A nanobody against 8-oxo-dGTP diphosphatase

The target, 8-oxo-dGTP diphosphatase from the Terrabacteria group: MINVVAAIIKNKEGKILIAQRNLKKAQGGLWEFPGGKVEYGETQEAAIVREIKEELNMDIKFDECFDEKIYKYPEKTIRLIAINCSMIGDTYEVREHEQIVWVTPDEFFNYKFAPADIYFVNKIVNNK

The starting nanobody, numbered sequentially along the chain: EVQLVESGGGLVQAGGSLRLSCVASGIDISSDVMAWYRQPPGNERDWVATIFEVNIDYADSVKGRFTVSRDNAKNTLYLQMNSLEPEDTATYYCWDAFKPIWGQGTLVTVSS

Modelled complex:
């Protein structure tokens, strides 16, 4: 089973960051909550902080686990772990994604999300 | 012309059942993430259920009472609603996440 963390990052206005996957990568152009695989021996907190720093040069605070979903595929099982985070400061640099936007949950419906992220989109909508 | 058209709404007494249909035209929904949402009077739109391939997820408020299914041959999504409660009163919307596109909605009123 592969553990993957995804960040639900809120800014000072309470808006949530969503990121558009690089057009040249798998699922290119689809929107996601940014994150990545948890490395061997790494905590979820360390993984999400590391991934967001690598991808966005953004400092974040781990707040709490929001929810998780297990996806079973023919060749692998993925545990996708959504983590509530807060943006520290106001600086970032989009390094790997096409772009990011800060949105309210009702704006999610304007974006085509990667299938795995839609579960969390819906949980956020209902947790308002 | 791409559209989703919901039907099957109406007035029903608490404890009753309804089946909603969402017929897609101009698009093929068979491999898409499809969902049901509802908007109670005077409130924001809430998520009800999602279907993607064999994966089906329900909001906690409807688990065990509502069932989503899809008939790919008819390009149609269904929502079977059982044990209806007054709190289920809402306009119900079908949504294709991959376009994205909403249906026009069908009103369900559950009387006590």
């Amino acid at each position: 089973m592969i553990n993957v963390v995804a960040a639900i990052i809120k800014n000072k206005e309470g808006k949530i960051l969503i990121a558009q996957r690089n057009l040249k990568k798998a699922q290119g152009g689809l929107w996601e909550f940014p994150g990545g695989k948890v490395e061997y021996g790494e905590t979820q907190e360390a993984a999400i902080v590391r991934e967001i720093k690598e991808e966005l040069n953004m400092d974040i605070k781990f707040d709490e686990c929001f929810d998780e979903k297990i996806y079973k595929y023919p060749e692998k099982t993925i545990r996708l772990i959504a983590i509530n985070c807060s943006m520290i400061g106001d600086t970032y640099e989009v390094r790997e994604h096409e772009q990011i936007v800060w949105v309210t949950p009702d704006e999610f419906f304007n974006y085509k999300f990667a299938p795995a992220d839609i579960y969390f989109v819906n949980k956020i909508v209902n947790n308002k | 012309e791409v559209q989703l058209v919901e039907s099957g709404g109406g007035l029903v007494q608490a404890g009753g059942s309804l089946r909603l249909s969402c017929v897609a035209s101009g698009i093929d929904i068979s491999s898409d993430v499809m969902a049901w949402y509802r908007q109670p009077p005077g409130n924001e739109r809430d998520w009800v259920a999602t279907i993607f391939e064999v994966n089906i997820d329900y909001a906690d408020s409807v688990k065990g009472r509502f069932t989503v299914s899809r008939d790919n041959a008819k390009n149609t999504l269904y929502l079977q609603m059982n044990s209806l409660e007054p709190e289920d009163t809402a306009t119900y919307y079908c949504w294709d996440a991959f376009k994205p596109i909403w249906g026009q909605g069908t009103l369900v009123t559950v009387s006590s």

Every structure and effect on binding described here was computed, not measured.

Under p.Thr50Tyr, in the nanobody's CDR2, the predicted interface became weaker. Thr50 had hydrogen-bonded to the target's Asn122, whereas the variant could not be placed reliably. Tyrosine keeps a hydroxyl but carries it on a long ring, probably too bulky here. The starting design remained the running best.

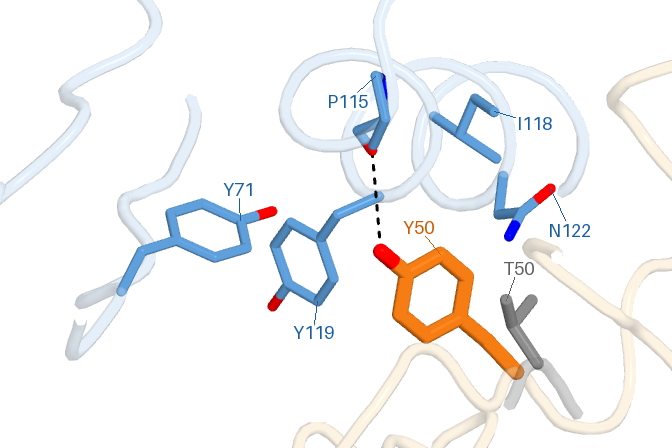
The p.Thr50Tyr site near target Ile118, Tyr119 and Asn122, with the old side chain gray, the new one orange and target residues blue. In every panel, a dashed line is a polar contact in that particular model; the text goes by what most predictions agree on, which may be fewer bonds.

Together, p.Thr50Ala, p.Phe52Ile, p.Asp57Ser and p.Phe98Tyr were predicted to be highly unfavorable. They altered the hydrogen-bond partner of target Asn122, the salt-bridge partner of target Lys69, and the rings lying against target Pro115. No dependable pose emerged, and no single substitution could be blamed.

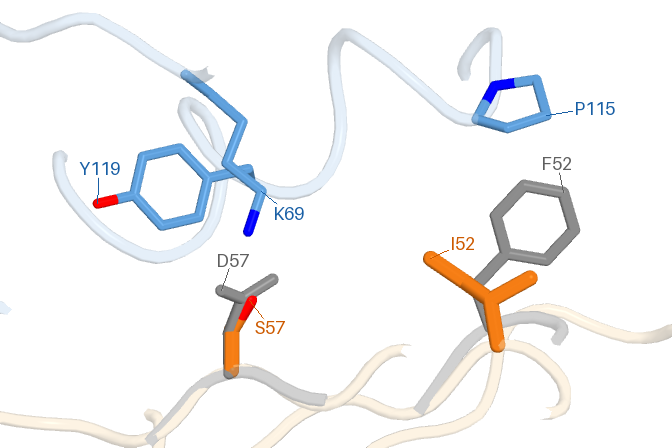
Substitutions p.Phe52Ile and p.Asp57Ser, overlaid on the earlier pose beside target Lys69, Pro115 and Tyr119.

When it came to p.Asp57Glu, predicted binding got worse. Asp57, in CDR2, had formed a salt bridge with target Lys69 and rested against target Tyr119. Glutamate preserved the charge yet left the pose uncertain, suggesting that side-chain length mattered too.

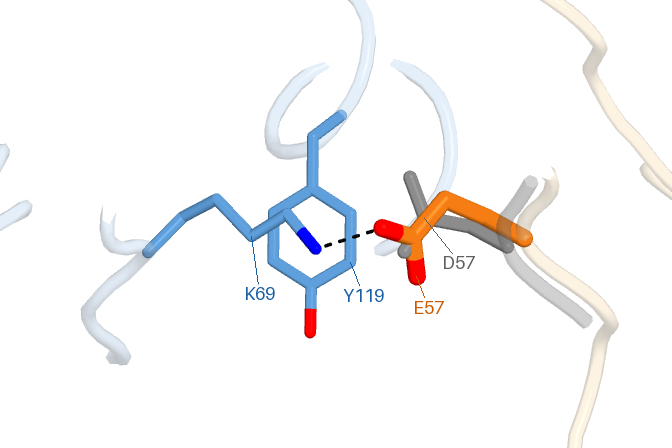
The p.Asp57Glu site beside target Lys69 and Tyr119.

Owing to p.Phe52Val, the modelled complex weakened sharply. The CDR2 ring had lain against target Pro115, a common pairing of aromatic and proline rings. The valine design had no trustworthy pose, so whether lost contact or an altered loop was responsible remained open.

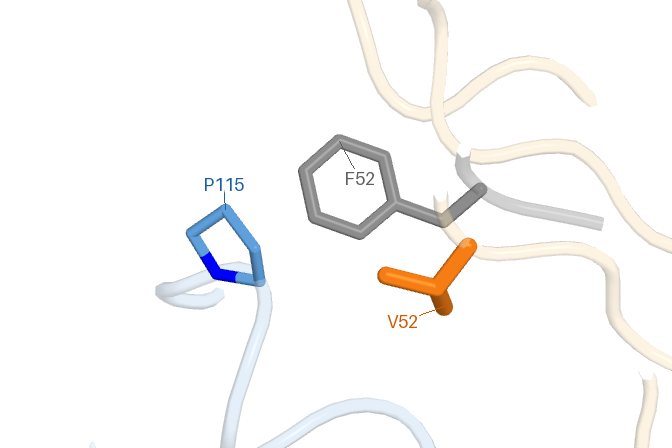
The p.Phe52Val site beside target Pro115.

Under p.Ser30Asp, p.Val33Ile, p.Phe52Asp and p.Asn55Asp, the predicted interface became neither stronger nor weaker. In CDR1, Ile33 kept valine's contacts with target Pro115 and Ile118, while position 30 stayed unengaged. Asp52 gave up Pro115 and, like Asp55, formed a salt bridge with target Lys69. Elsewhere, nanobody Ala97 settled against Ile118, and nanobody Glu44 approached the like-charged target Asp106. Gains and losses may have cancelled, and the running best was unchanged.

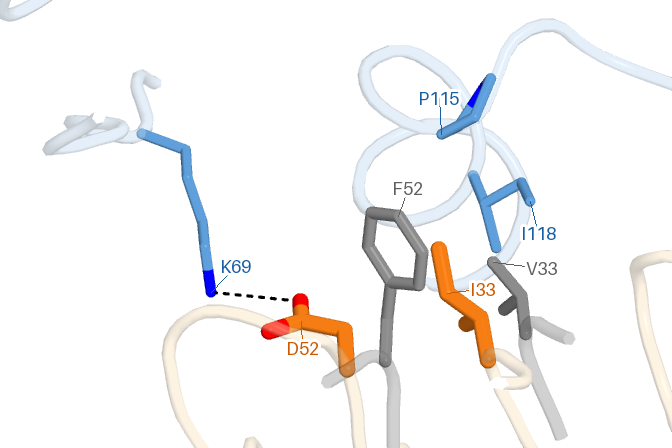
Substitutions p.Val33Ile and p.Phe52Asp near target Lys69, Pro115 and Ile118.

The combination of p.Phe52Ile, p.Ala59Glu, p.Phe98Leu and p.Pro100Val was computed to be very unfavorable. Ala59 and Pro100 had only grazed target Asn126 and Phe109, respectively, but both phenylalanines had touched target Pro115. Removing those rings together may have been costly, although the unresolved pose could not confirm it.

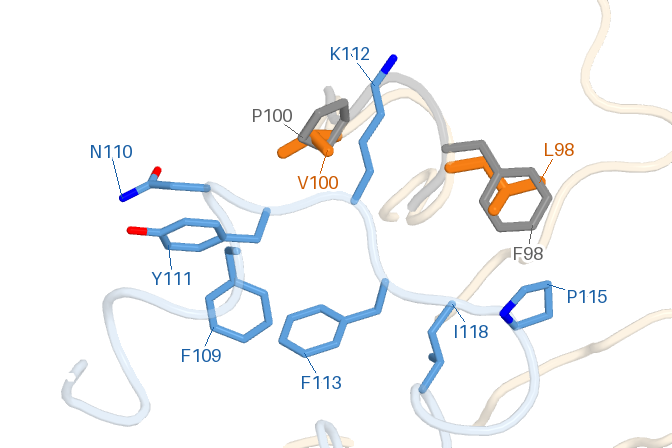
Substitutions p.Phe98Leu and p.Pro100Val near target Phe109, Lys112 and Pro115.

With p.Val33Ile, p.Asp57Met, p.Trp95Val and p.Phe98Trp, predicted binding got much worse, and no reliable arrangement was found. Methionine could not reproduce the salt bridge to target Lys69, and valine offered less surface than CDR3's Trp95 had laid on target Phe109. Tryptophan also enlarged the residue beside target Lys112. Ile33 had been tolerated earlier, making it a less likely cause.

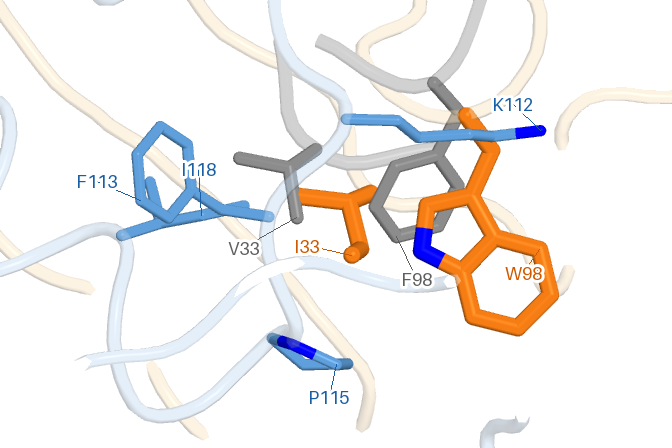
Substitutions p.Phe98Trp and p.Val33Ile near target Lys112, Pro115 and Ile118.

Owing to p.Val54Glu, the modelled complex strengthened. This CDR2 position made no lasting contact with the target before or after, so the contacts did not explain the gain. The design became the running best.

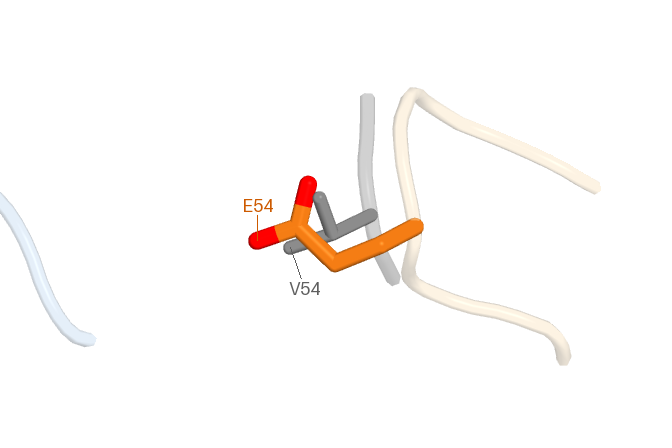
The p.Val54Glu site, with no target residue close enough to be drawn.

Under p.Pro100Leu, the predicted interface became much stronger. Proline in CDR3 had merely brushed target Phe109, whereas leucine packed against target Tyr111. Its longer nonpolar side chain apparently suited that aromatic neighbor, even though nanobody Phe98 lost its backbone hydrogen bond to target Lys112. Leu100 joined Glu54 in the running best.

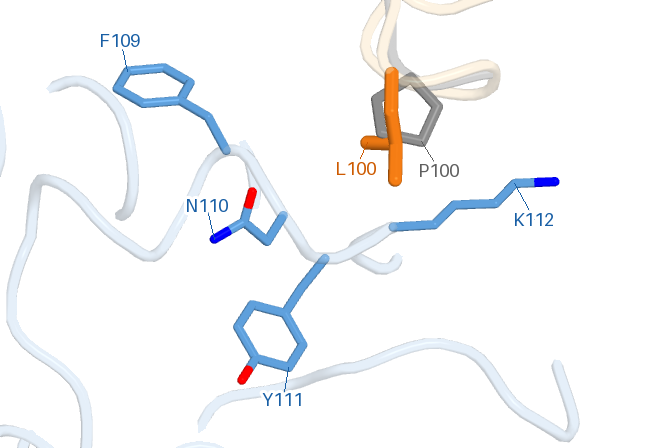
The p.Pro100Leu site beside target Phe109, Asn110, Tyr111 and Lys112.

As a set, p.Val33Asp, p.Phe52Tyr, p.Ala97Phe and p.Leu100Tyr were predicted to be strongly unfavorable. Aspartate put a charge where valine had met the nonpolar target Pro115 and Ile118, and large rings replaced Ala97 and Leu100 in CDR3. Buried charge or crowding was plausible, but the pose was too uncertain to tell.

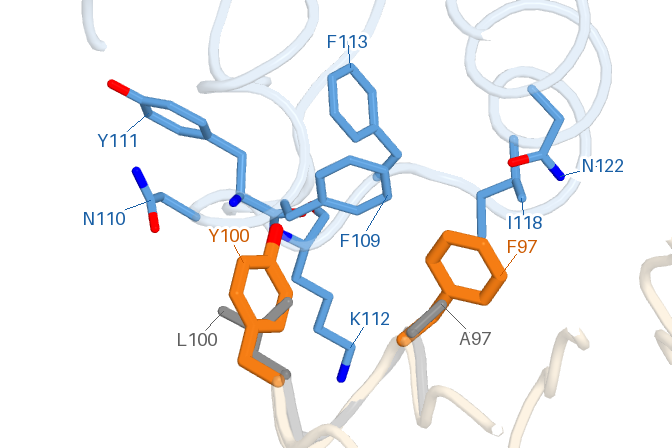
Substitutions p.Leu100Tyr and p.Ala97Phe, overlaid on the earlier pose near target Tyr111, Lys112 and Ile118.

When it came to p.Phe52His, p.Ala97Pro, p.Phe98Arg and p.Leu100Ile, predicted binding got worse. His52 kept target Pro115 and hydrogen-bonded to target Tyr71, Pro97 leaned on target Ile118, and Ile100 touched target Asn110, Tyr111 and Lys112. Arg98, however, lost phenylalanine's packing on Pro115 and only skimmed the similarly charged Lys112. That loss may have outweighed the additions, though it was not tested alone.

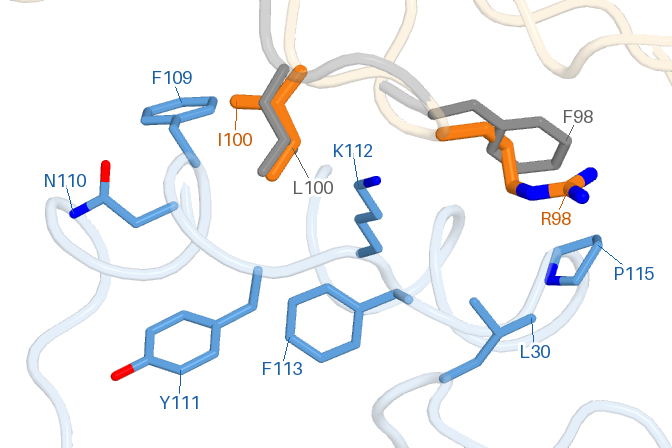
Substitutions p.Leu100Ile and p.Phe98Arg near target Tyr111, Lys112 and Pro115.

Owing to p.Val33Met, p.Thr50Ile, p.Phe52Tyr and p.Asp57Thr, the modelled complex weakened greatly and had no well-defined pose. Isoleucine lacked the hydroxyl for target Asn122, and threonine lacked the charge for target Lys69. These losses offered a likely explanation, inseparable from the changes beside target Pro115.

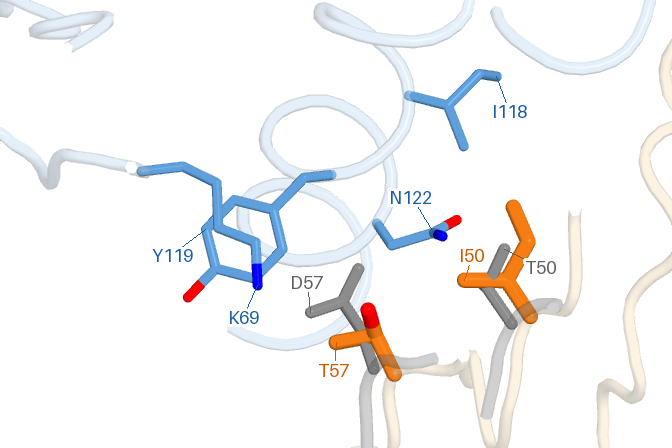
Substitutions p.Asp57Thr and p.Thr50Ile near target Lys69, Tyr119 and Asn122.

Under p.Asp57Tyr, the predicted interface became far weaker. A bulky neutral ring replaced the carboxylate that had paired with target Lys69 beside Tyr119, and the nanobody could no longer be positioned with confidence. Taken with the glutamate result, this pointed to a need for both short length and negative charge.

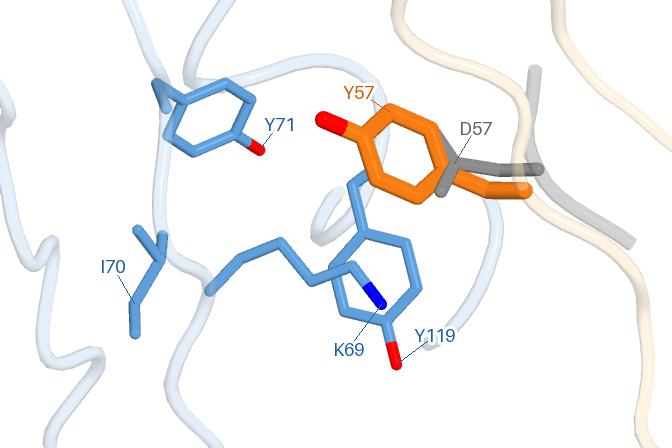
The p.Asp57Tyr site near target Lys69, Tyr71 and Tyr119.

The substitution p.Ala97Gly had essentially no predicted effect. Alanine had lightly touched target Lys112 and Ile118, and glycine was similarly marginal beside Tyr111 and Lys112, while framework Tyr37 gained packing on target Asn122. The methyl group seemed to contribute little, and the running best kept Ala97.

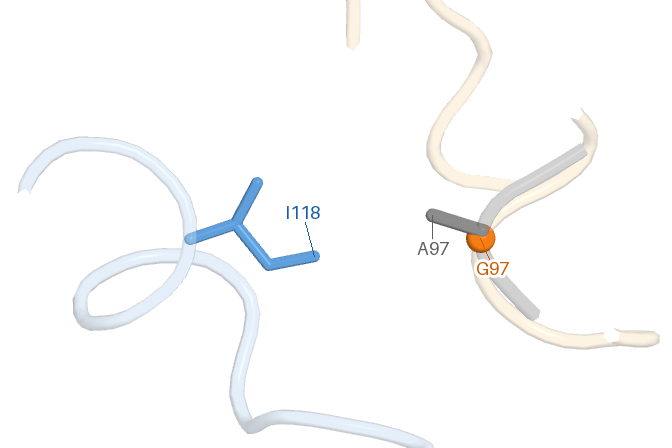
The p.Ala97Gly site beside target Ile118.

With p.Phe52Asp, predicted binding stayed about where it was. Aspartate scarcely reached target Pro115, nanobody Val33 also lost its packing there, and the salt bridge seen earlier for Asp52 did not appear. The ring was evidently dispensable, so valine's poor result may have reflected its branching next to the backbone. The running best kept Phe52.

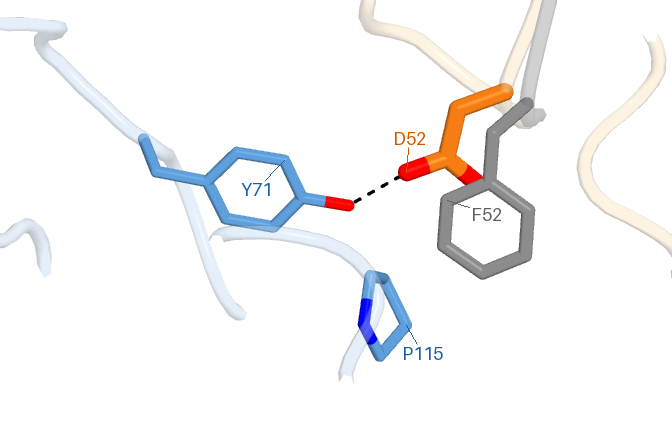
The p.Phe52Asp site near target Tyr71 and Pro115.

Owing to p.Leu100Val, the modelled complex weakened markedly. Valine touched target Asn110 and Lys112 but lost leucine's packing on Tyr111. Nonpolar character alone seemed insufficient without the length to reach that residue.

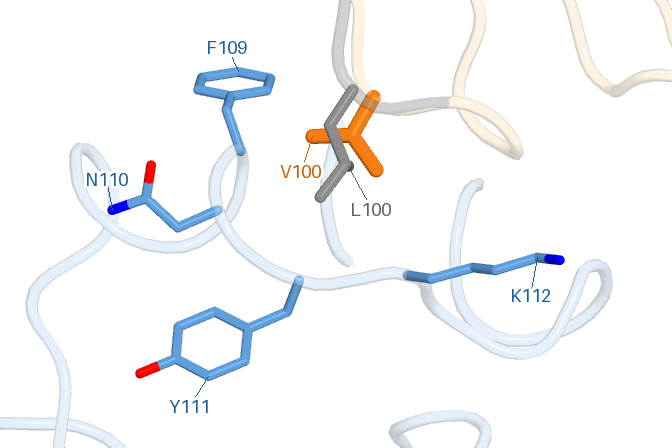
The p.Leu100Val site beside target Asn110, Tyr111 and Lys112.

Under p.Thr50Gly, p.Asp57Asn, p.Ala97Leu and p.Phe98Leu, the predicted interface became much weaker, with no credible pose. The design removed the hydroxyl facing target Asn122, the charge facing Lys69 and the ring against Lys112 and Pro115, while enlarging position 97. Any of these could have contributed.

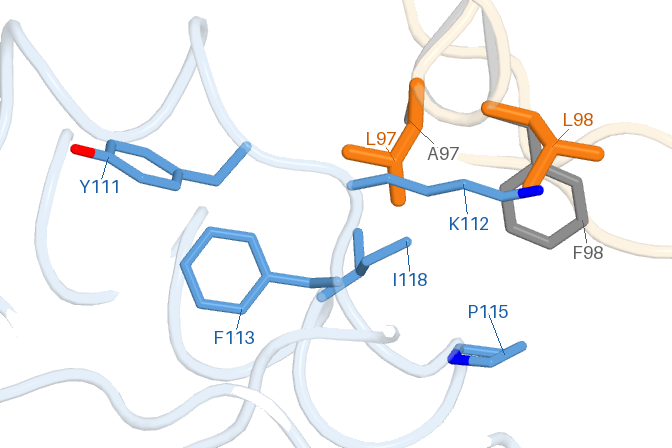
Substitutions p.Phe98Leu and p.Ala97Leu, overlaid on the earlier pose near target Lys112, Pro115 and Ile118.

Together, p.Asp28Thr, p.Asp32Ser, p.Phe52Tyr and p.Ile56Glu were predicted to be favorable. Tyr52 packed on target Pro115 as phenylalanine had, and the other changed positions, in CDR1 and CDR2, made no steady target contact before or after. The contacts therefore did not account for the gain, and no substitution could be credited alone. All were carried into the running best.

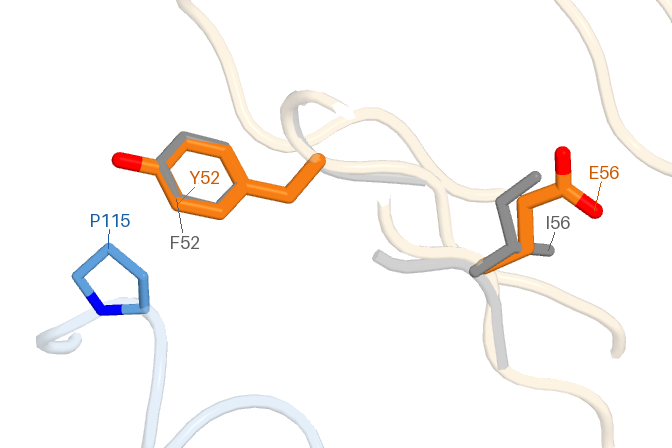
Substitutions p.Phe52Tyr and p.Ile56Glu, with target Pro115.

That design was the best overall, with a confidently modelled interface and far better predicted binding than the start. It carried p.Asp28Thr, p.Asp32Ser, p.Phe52Tyr, p.Val54Glu, p.Ile56Glu and p.Pro100Leu.

Its sequence: EVQLVESGGGLVQAGGSLRLSCVASGITISSSVMAWYRQPPGNERDWVATIYEENEDYADSVKGRFTVSRDNAKNTLYLQMNSLEPEDTATYYCWDAFKLIWGQGTLVTVSS

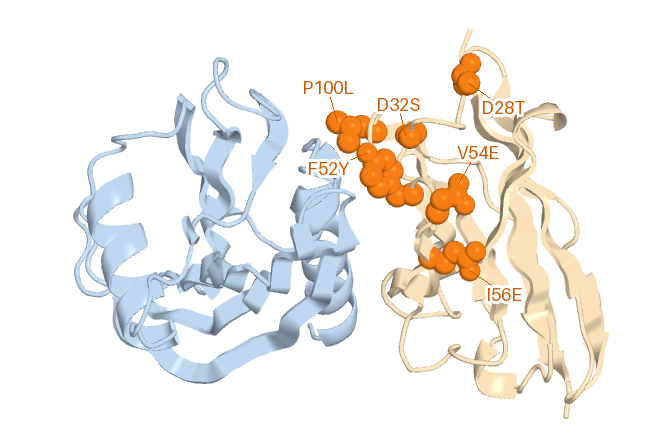
The final complex, with the target pale blue, the nanobody pale orange and side chains differing from the start as orange spheres.

For this largely helical target site, the predictions favored nonpolar packing supported by well-fitted polar contacts. On the nanobody, that meant leucine at 100 reaching target Tyr111, aspartate at 57 paired with Lys69, and threonine at 50 hydrogen-bonded to Asn122. Val33 lay against target Pro115 and Ile118, and Phe98 against Lys112 and Pro115, although neither was varied alone. Position 52 accommodated phenylalanine, tyrosine or aspartate, and position 97 alanine or glycine. Glutamate at 54 was favored for reasons the contacts left unexplained.

The rest of the modelled interface came largely from the unvaried framework. Nanobody Tyr37 and Trp102 joined CDR3's Trp95 on target Phe109, and Trp47 covered target Tyr119, Asn122 and Asn126. Acidic nanobody residues 44 and 46 paired with target Lys128, and Asp60 with Lys123.

The predictions most clearly disfavored valine at 52 or 100, tyrosine at 50, and glutamate or tyrosine at 57. Replacing Phe98, enlarging Ala97 or placing a charge at 33 also accompanied weaker predicted binding, but only in combination with other substitutions.